The target is a YdhG-like domain-containing protein.

Target sequence: MAAPKTRPTNQDVTAFLDGVEPPRRRVEGHALRALMERVTQQPGVMWGPTMVGFGSTLYTNTLGTHTWFDVGFSPRKPAMTIYGVHNGYEPVNPLLTQLGPHTTGKSCLYVNRLEDIDLDVLERLISDAWKSVNG

Starting nanobody, numbered sequentially along the chain: EVQLVESGGRLVRTGGSLRLSCAASGLTSSDYLMSWFRQAPGKEREVVADITGSGGPTWHADFVKGRFTISRDNAKNTVYLQMNSLKPEDTAVYYCARLAIEGSRLVRHWGQGTQVTVSS

Folding the sequences together gives this model.
């Protein structure tokens, strides 16, 4: 039996971002949306209840073939979660040493405050990740 | 030029109330956050409360919940901090601050600060 898939939804990204907490995540979310739209030339789309994703790629695992967004983010109370830039199964992008304060999960970055990191470095990280998939 | 001017800080007794004001000018972005921070002697500056420019949800640090309330008057471009049940540990310089997207960067602006002193 295949596991449930997270899929794109028709939920309004602007309405979602305008409702996030704490309010700092709202401003940060709009900043990341603008940055990722600029890099990808794609509109942000909601994936599940809290993720804003850009692009879409098929992948296959032991549960079958699925779709997932290529880069994206999720505003959370303890941190901004950024997807698609870090993948524990691939070599670490050396630009991460220049990003500023962050931690990593299995397939994401956690950033407590976007004002504490270098957004030009983040943009390059996102661009590298985007190009590796979309070319 | 963004300018933030705080007012209203003064000496008050424990248990008293005080309202701080922050008049903002030069605001150009619709996506911004206004905040109150405070800095007590010998301590790092810490965030007290946040409110967005669109009048969305507010946020208050746990150490002031139930006692302080951030609010704003968009017509006057003014942000307030209502401070009730004041304690000596609330003694600090209180700063108004703005975080906004300017170009592709998050930029923070600070006011000059206003002193609040809570006496026993």
């Amino acid at each position: 039996m295949a596991a449930p898939k997270t899929r794109p939804t028709n939920q309004d990204v602007t309405a979602f971002l305008d409702g996030v907490e704490p309010p700092r995540r709202r401003v940060e979310g709009h900043a990341l949306r603008a940055l990722m739209e600029r890099v990808t030339q794609q509109p942000g789309v909601m994936w599940g209840p809290t993720m804003v994703g850009f692009g879409s790629t098929l992948y296959t695992n032991t549960l079958g073939t699925h779709t997932w967004f290529d880069v994206g983010f999720s505003p959370r109370k303890p941190a901004m979660t950024i997807y698609g830039v870090h993948n524990g199964y691939e070599p670490v992008n050396p630009l991460l040493t220049q990003l500023g304060p962050h931690t990593t999960g299995k397939s994401c970055l956690y950033v407590n405050r976007l004002e504490d990191i270098d957004l030009d470095v983040l943009e390059r990280l996102i661009s590298d990740a985007w190009k590796s998939v979309n070319g | 030029e963004v300018q933030l001017v705080e007012s209203g800080g003064r000496l008050v007794r424990t248990g008293g109330s005080l309202r701080l004001s922050c008049a903002a000018s030069g605001l150009t972005s619709s996506d911004y956050l206004m905040s109150w921070f405070r800095q007590a002697p010998g301590k790092e500056r810490e965030v007290v409360a946040d409110i967005t420019g669109s009048g969305g949800p507010t946020w208050h640090a746990d150490f002031v919940k139930g006692r302080f309330t951030i609010s704003r008057d968009n017509a006057k471009n003014t942000v307030y901090l209502q401070m009730n049940s004041l304690k000596p540990e609330d003694t600090a310089v209180y700063y108004c601050a703005r975080l906004a997207i300017e170009g592709s960067r998050l930029v923070r602006h600070w006011g000059q600060g206003t002193q609040v002193t809570v006496s026993s």

All structures and binding effects described here are computed predictions, not measurements.

## Positions 33 and 52

The binder's Leu33, in CDR1, rests on target Pro23 and Arg24, and its Thr52, in CDR2, on Pro23. What follows from changing leucine 33 to threonine and threonine 52 to serine?

Computed binding drops sharply, and the model cannot place the binder reliably. Both substitutions may remove nonpolar cover from Pro23, but their effects cannot be separated.

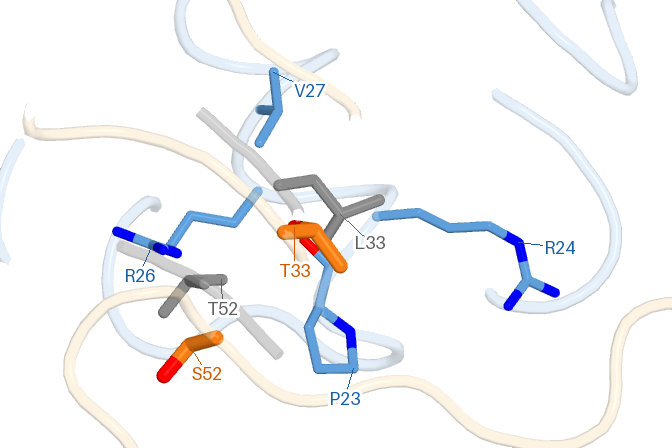
Leucine 33 to threonine and threonine 52 to serine, with old side chains gray, new ones orange, and target Pro23, Arg24, Arg26 and Val27 blue. In every panel, a dashed line is a polar contact in that particular model; the text counts only contacts that most of the models share.

## Positions 57 and 99

Binder Pro57 lies against target Arg26, and Leu99, in CDR3, against target Glu115. How does a variant fare with proline 57 to serine and leucine 99 to threonine?

It is less likely to bind, by the model, and its position is uncertain. Losing proline's rigidity or leucine's nonpolar bulk could be responsible.

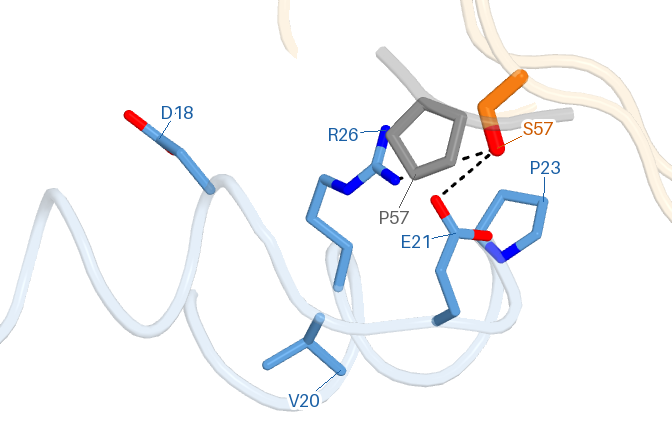
Proline 57 to serine, near target Glu21, Pro23 and Arg26.

## Position 101

In CDR3, Ile101 touches His30 and Ala31 on a target helix. What does changing isoleucine 101 to leucine do?

It is predicted to boost binding, and this variant becomes the parent sequence for further substitutions. Leu101 keeps only the Ala31 contact, while binder Arg108 approaches the like-charged target Arg113. These contacts do not explain the gain.

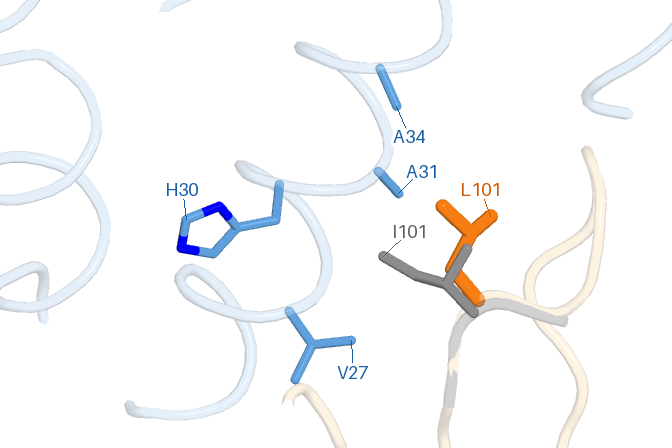
Isoleucine 101 to leucine, near target His30, Ala31 and Ala34.

## Position 33

Binder Leu33 sits against target Pro23 and Arg24. What is the effect of leucine 33 to glutamate?

The substitution is predicted to be severely damaging, leaving no dependable bound structure. Although glutamate could in principle pair with Arg24, this spot seems to need nonpolar packing.

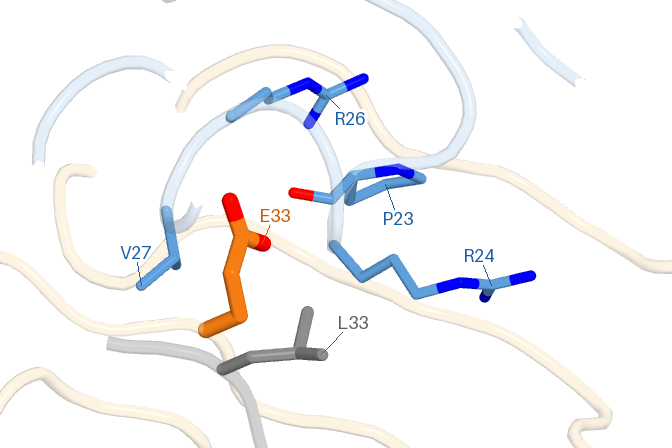
Leucine 33 to glutamate, beside target Pro23 and Arg24.

## Positions 101 and 108

Binder Leu101 touches target Ala31, while Arg108 forms a salt bridge with target Glu115 and lies near Arg113. What comes of leucine 101 to proline with arginine 108 to leucine?

Computed binding falls steeply, and no convincing complex emerges. Leucine cannot form the salt bridge and proline may distort CDR3, so either could be to blame.

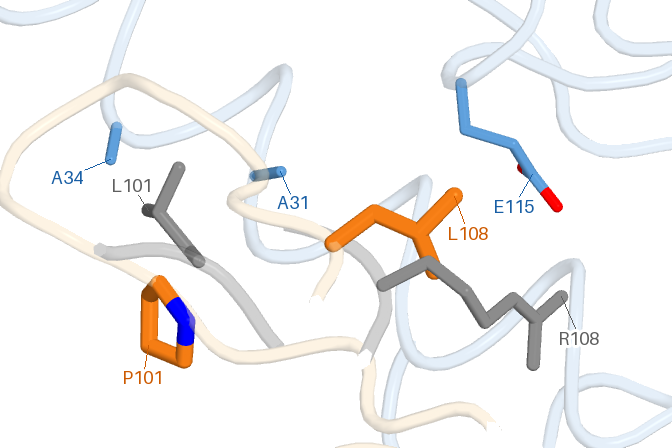
Leucine 101 to proline and arginine 108 to leucine, with target Ala31, Ala34 and Glu115.

## Positions 57 and 59

In CDR2, Pro57 meets target Arg26, and Trp59 covers target Pro22 and Pro23. How does binding respond to proline 57 to glutamate plus tryptophan 59 to isoleucine?

The pair is predicted to diminish binding greatly, and the binder's placement becomes unclear. Aromatic rings stack well on prolines, so losing tryptophan is a plausible cause, though glutamate may contribute.

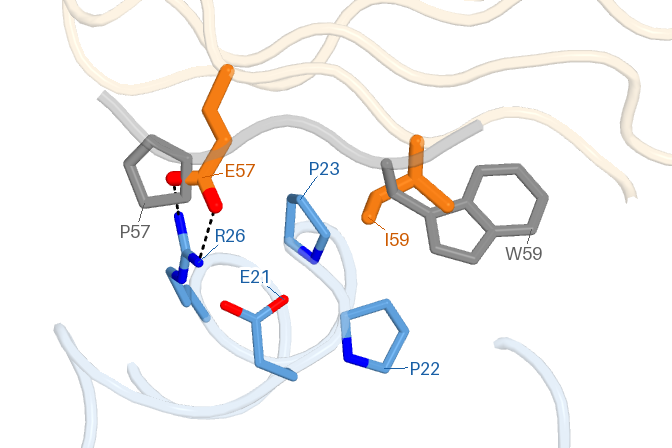
Proline 57 to glutamate and tryptophan 59 to isoleucine, with target Pro22, Pro23 and Arg26.

## Position 106

Leu106, in CDR3, nestles among target Ala31, Leu114 and Leu119. What happens on changing leucine 106 to isoleucine?

By the model, the variant is far less likely to bind. Yet Ile106 keeps those partners, binder Leu101 gains target His30, and binder Ser104 hydrogen-bonds to target Arg38. The contacts leave the loss unexplained, though branching next to the backbone may fit poorly here.

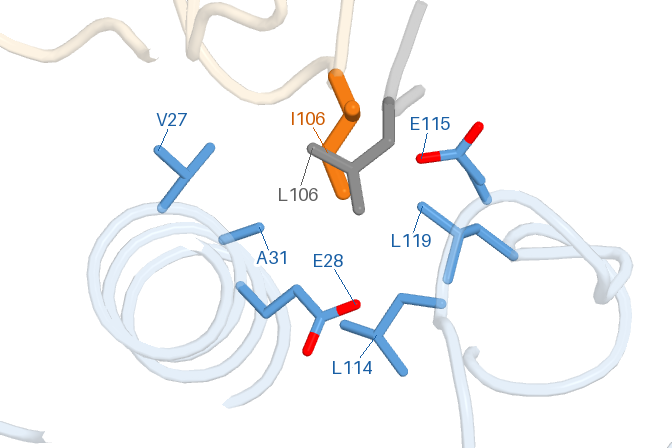
Leucine 106 to isoleucine, among target Ala31, Leu114 and Leu119.

## Positions 104 and 106

Binder Ser104 only grazes target Arg38, Leu119, Asp120 and Glu123, whereas Leu106 presses on Ala31, Leu114 and Leu119. What results from serine 104 to isoleucine with leucine 106 to threonine?

Together they are predicted to be highly damaging, with no trustworthy binding arrangement. A small polar threonine probably suits the hydrophobic patch poorly, but its effect is not isolated.

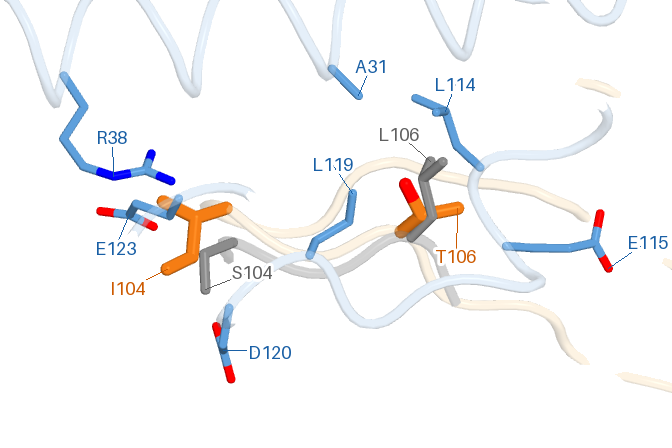
Serine 104 to isoleucine and leucine 106 to threonine, overlaid on the parent's pose, with target Arg38, Leu114 and Leu119.

## Positions 101 and 104

Binder Leu101 contacts target Ala31, and Ser104 skims the surface around target Arg38. How do leucine 101 to tyrosine and serine 104 to arginine fare?

Computed binding goes up, and both enter the parent sequence. Tyr101 spans target Ala31, Ala34 and Leu119 and hydrogen-bonds to Arg38, which Arg104 also touches despite their like charges. Binder Thr52 gains target Arg26 and Pro57 gains Glu21, while Leu106 loses Ala31. The tyrosine's wider reach may be the benefit, although this pair cannot establish that.

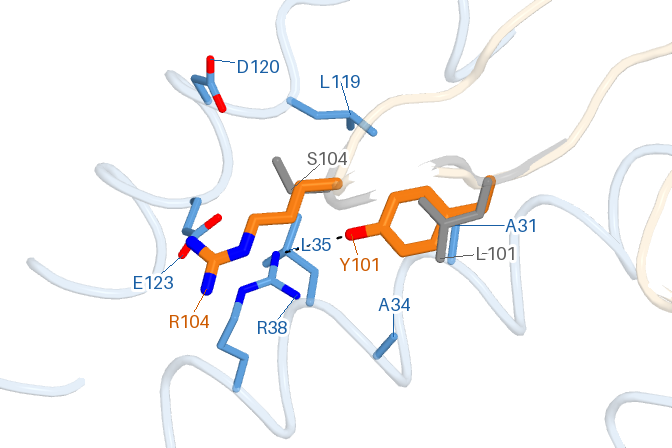
Leucine 101 to tyrosine and serine 104 to arginine, with target Ala31, Ala34, Arg38 and Leu119.

## Position 108

Binder Arg108 makes a salt bridge to target Glu115. What does arginine 108 to glutamine do?

It is predicted to diminish binding drastically, and the model finds no reliable complex. Glutamine is polar but neutral, which suggests that the positive charge matters.

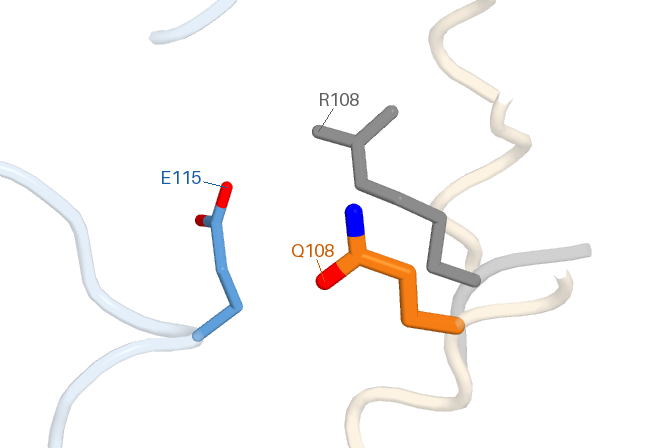
Arginine 108 to glutamine, beside target Glu115.

## Position 52

Binder Thr52 now touches target Pro23 and Arg26. What follows from threonine 52 to tyrosine?

This substitution is predicted to be advantageous and is kept. Tyr52 lies on target Arg26 and Val27, while binder Pro57 picks up Pro23. The ring probably covers more of the helix than threonine can.

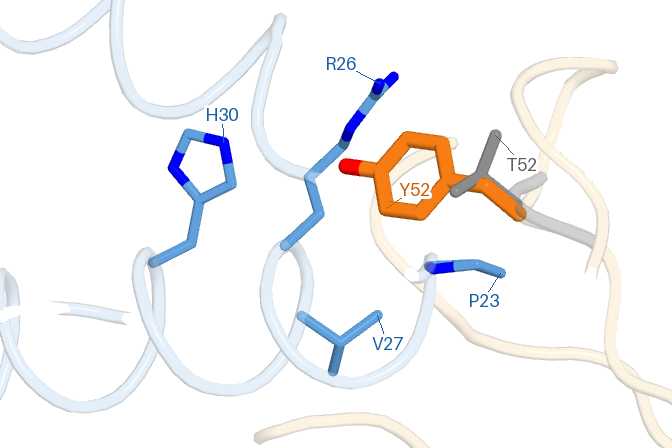
Threonine 52 to tyrosine, near target Pro23, Arg26 and Val27.

## Positions 51 and 106

Binder Ile51 hardly reaches target Pro23, and Leu106 now contacts target Leu114, Glu115 and Leu119. What comes of isoleucine 51 to tryptophan with leucine 106 to phenylalanine?

The variant is more likely to bind, by the model, and becomes the parent sequence. Trp51 makes no lasting target contact, while Phe106 adds target Glu28 and Ala31. The backbone at binder Gly55 and Pro57 now hydrogen-bonds to target Arg26, though Pro57 stops packing against Pro23 and Arg26, and Tyr101 leaves Ala34. Phenylalanine may fill its patch better, tryptophan may reshape CDR2, or both.

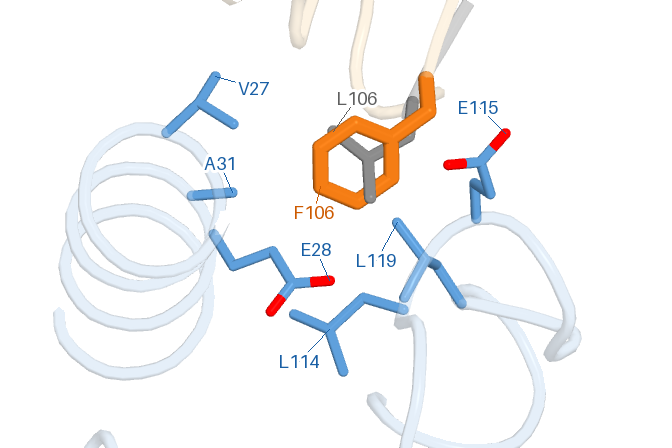
Leucine 106 to phenylalanine, among target Glu28, Ala31, Leu114, Glu115 and Leu119.

## Position 32

Tyr32, in CDR1, just brushes target Val27. How does tyrosine 32 to tryptophan fare?

Computed binding goes down. Trp32 engages Val27 no better, and although binder Tyr52 gains a hydrogen bond to target Asp18, binder Asp31 and Pro57 lose target His30 and Glu21, respectively. The larger ring may nudge the loops out of place.

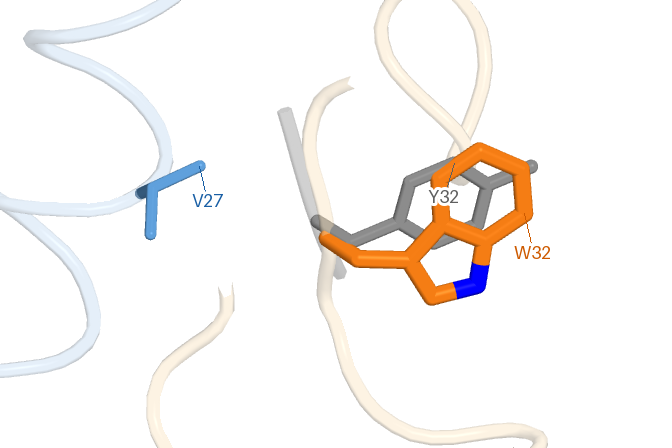
Tyrosine 32 to tryptophan, near target Val27.

## Position 99

Binder Leu99 leans on target Glu115. What is the effect of leucine 99 to valine?

It is predicted to be damaging. Val99 still touches Glu115, but CDR2 trades its backbone hydrogen bonds to target Arg26 for packing against Pro23 and Arg26. The shorter side chain perhaps shifts how the binder sits.

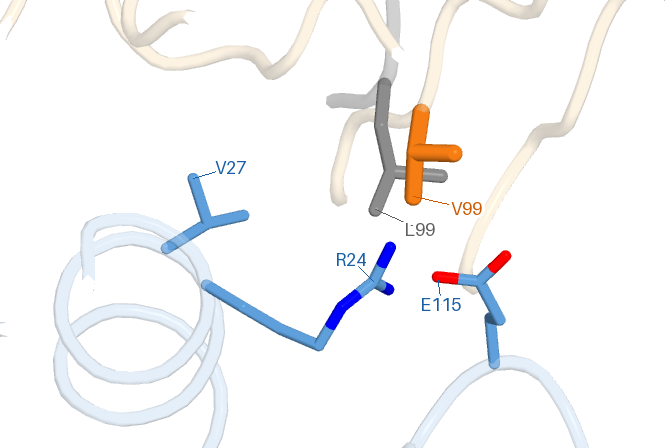
Leucine 99 to valine, near target Arg24, Val27 and Glu115.

## Position 104

Binder Arg104 lies against the similarly charged target Arg38. What happens with arginine 104 to serine?

The substitution is predicted to be tolerated, with no clear gain, so the parent sequence keeps arginine. Ser104 hydrogen-bonds to Arg38, perhaps offsetting the lost packing. This points to Tyr101 as the likelier source of the earlier joint gain.

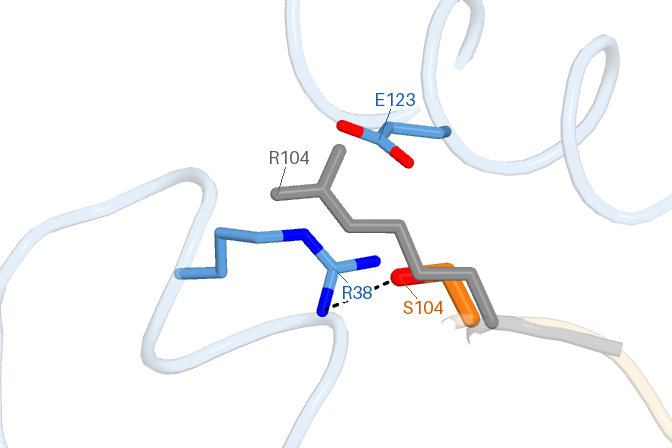
Arginine 104 to serine, near target Arg38 and Glu123.

## Position 106

Binder Phe106 contacts target Glu28, Ala31, Leu114, Glu115 and Leu119. How does binding respond to phenylalanine 106 to isoleucine?

The model finds this variant less likely to bind, although Ile106 keeps the same neighbours. Binder Tyr52 gains target Asp18 and Leu99 gains Arg24, but contacts with target His30, Glu21 and Pro22 are lost. Isoleucine trails both leucine and phenylalanine here, suggesting that shape matters as well as hydrophobicity.

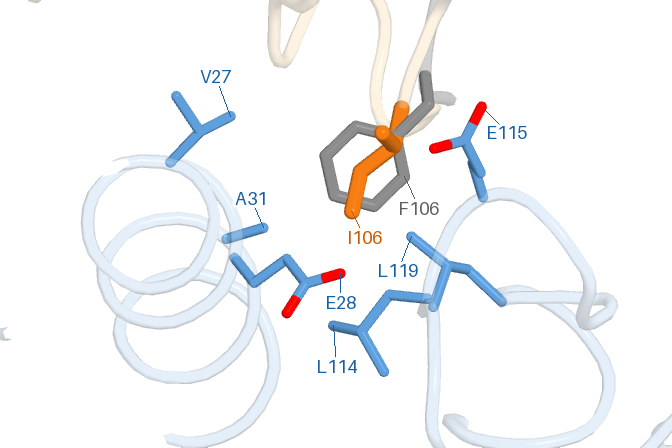
Phenylalanine 106 to isoleucine, among target Ala31, Leu114 and Leu119.

## Position 50

Asp50, in CDR2, abuts target Pro23. What results from aspartate 50 to serine?

Computed binding plunges, and the binder has no well-defined position. That modest contact hardly explains so large a loss, so aspartate may also help organize the binder's loops.

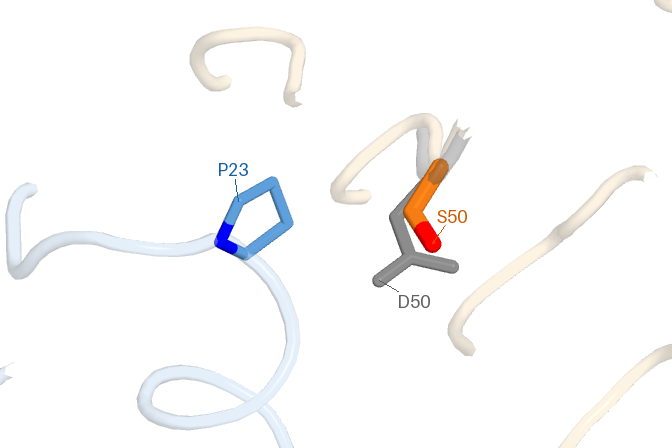
Aspartate 50 to serine, overlaid on the parent's pose, beside target Pro23.

## Position 104

Binder Arg104 still rests on target Arg38. What does arginine 104 to alanine do?

Computed binding is essentially unchanged, and the parent sequence stays as it is. Ala104 only skims target Arg38 and Leu119, so this side chain appears to contribute little overall.

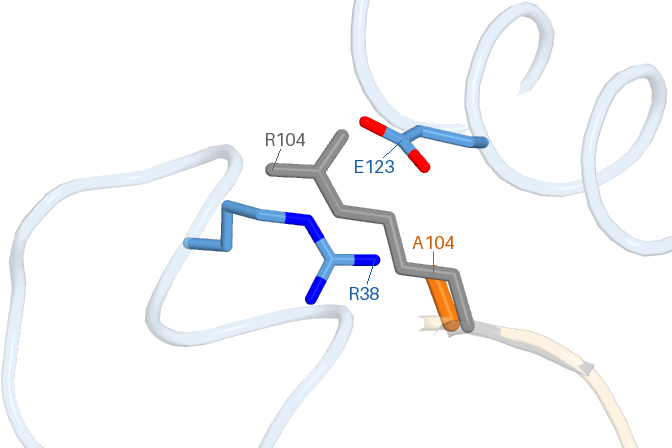
Arginine 104 to alanine, near target Arg38 and Glu123.

## What the target wants from a binder

The best design, far more likely to bind than the starting nanobody by the model, is: EVQLVESGGRLVRTGGSLRLSCAASGLTSSDYLMSWFRQAPGKEREVVADWYGSGGPTWHADFVKGRFTISRDNAKNTVYLQMNSLKPEDTAVYYCARLAYEGRRFVRHWGQGTQVTVSS

It carries Trp51, Tyr52, Tyr101, Arg104 and Phe106.

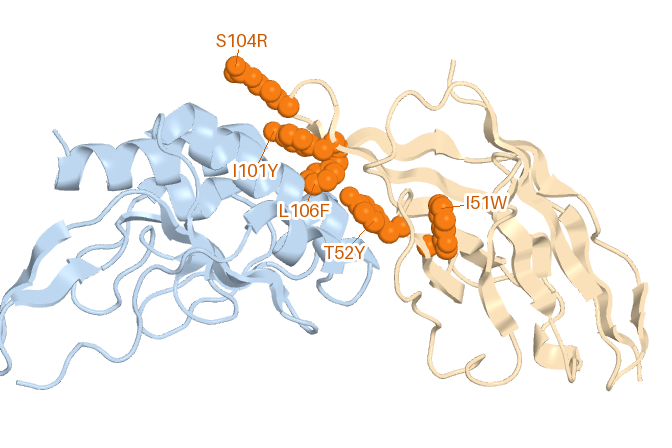
The final complex, with the target pale blue, the binder pale orange, and side chains that differ from the start as orange spheres.

The predictions favor aromatic side chains against the target's helices: Tyr52 on Arg26 and Val27, Tyr101 on Ala31 and Leu119, and Phe106 in the patch around Ala31, Leu114 and Leu119. Of these, only Tyr52 enters as a lone substitution. They also favor keeping binder Leu33, Asp50 and Trp59 around target Pro23, and the CDR2 backbone within hydrogen-bonding reach of target Arg26.

Target Glu115 is best served by the binder's Leu99 and positively charged Arg108. Binder Arg105 pairs with target Asp120 but is untested, while position 104 accepts arginine, serine or alanine about equally.

The model disfavors glutamate at 33, tryptophan at 32, serine at 50, side chains that branch next to the backbone at 99 or 106, and loss of the positive charge at 108.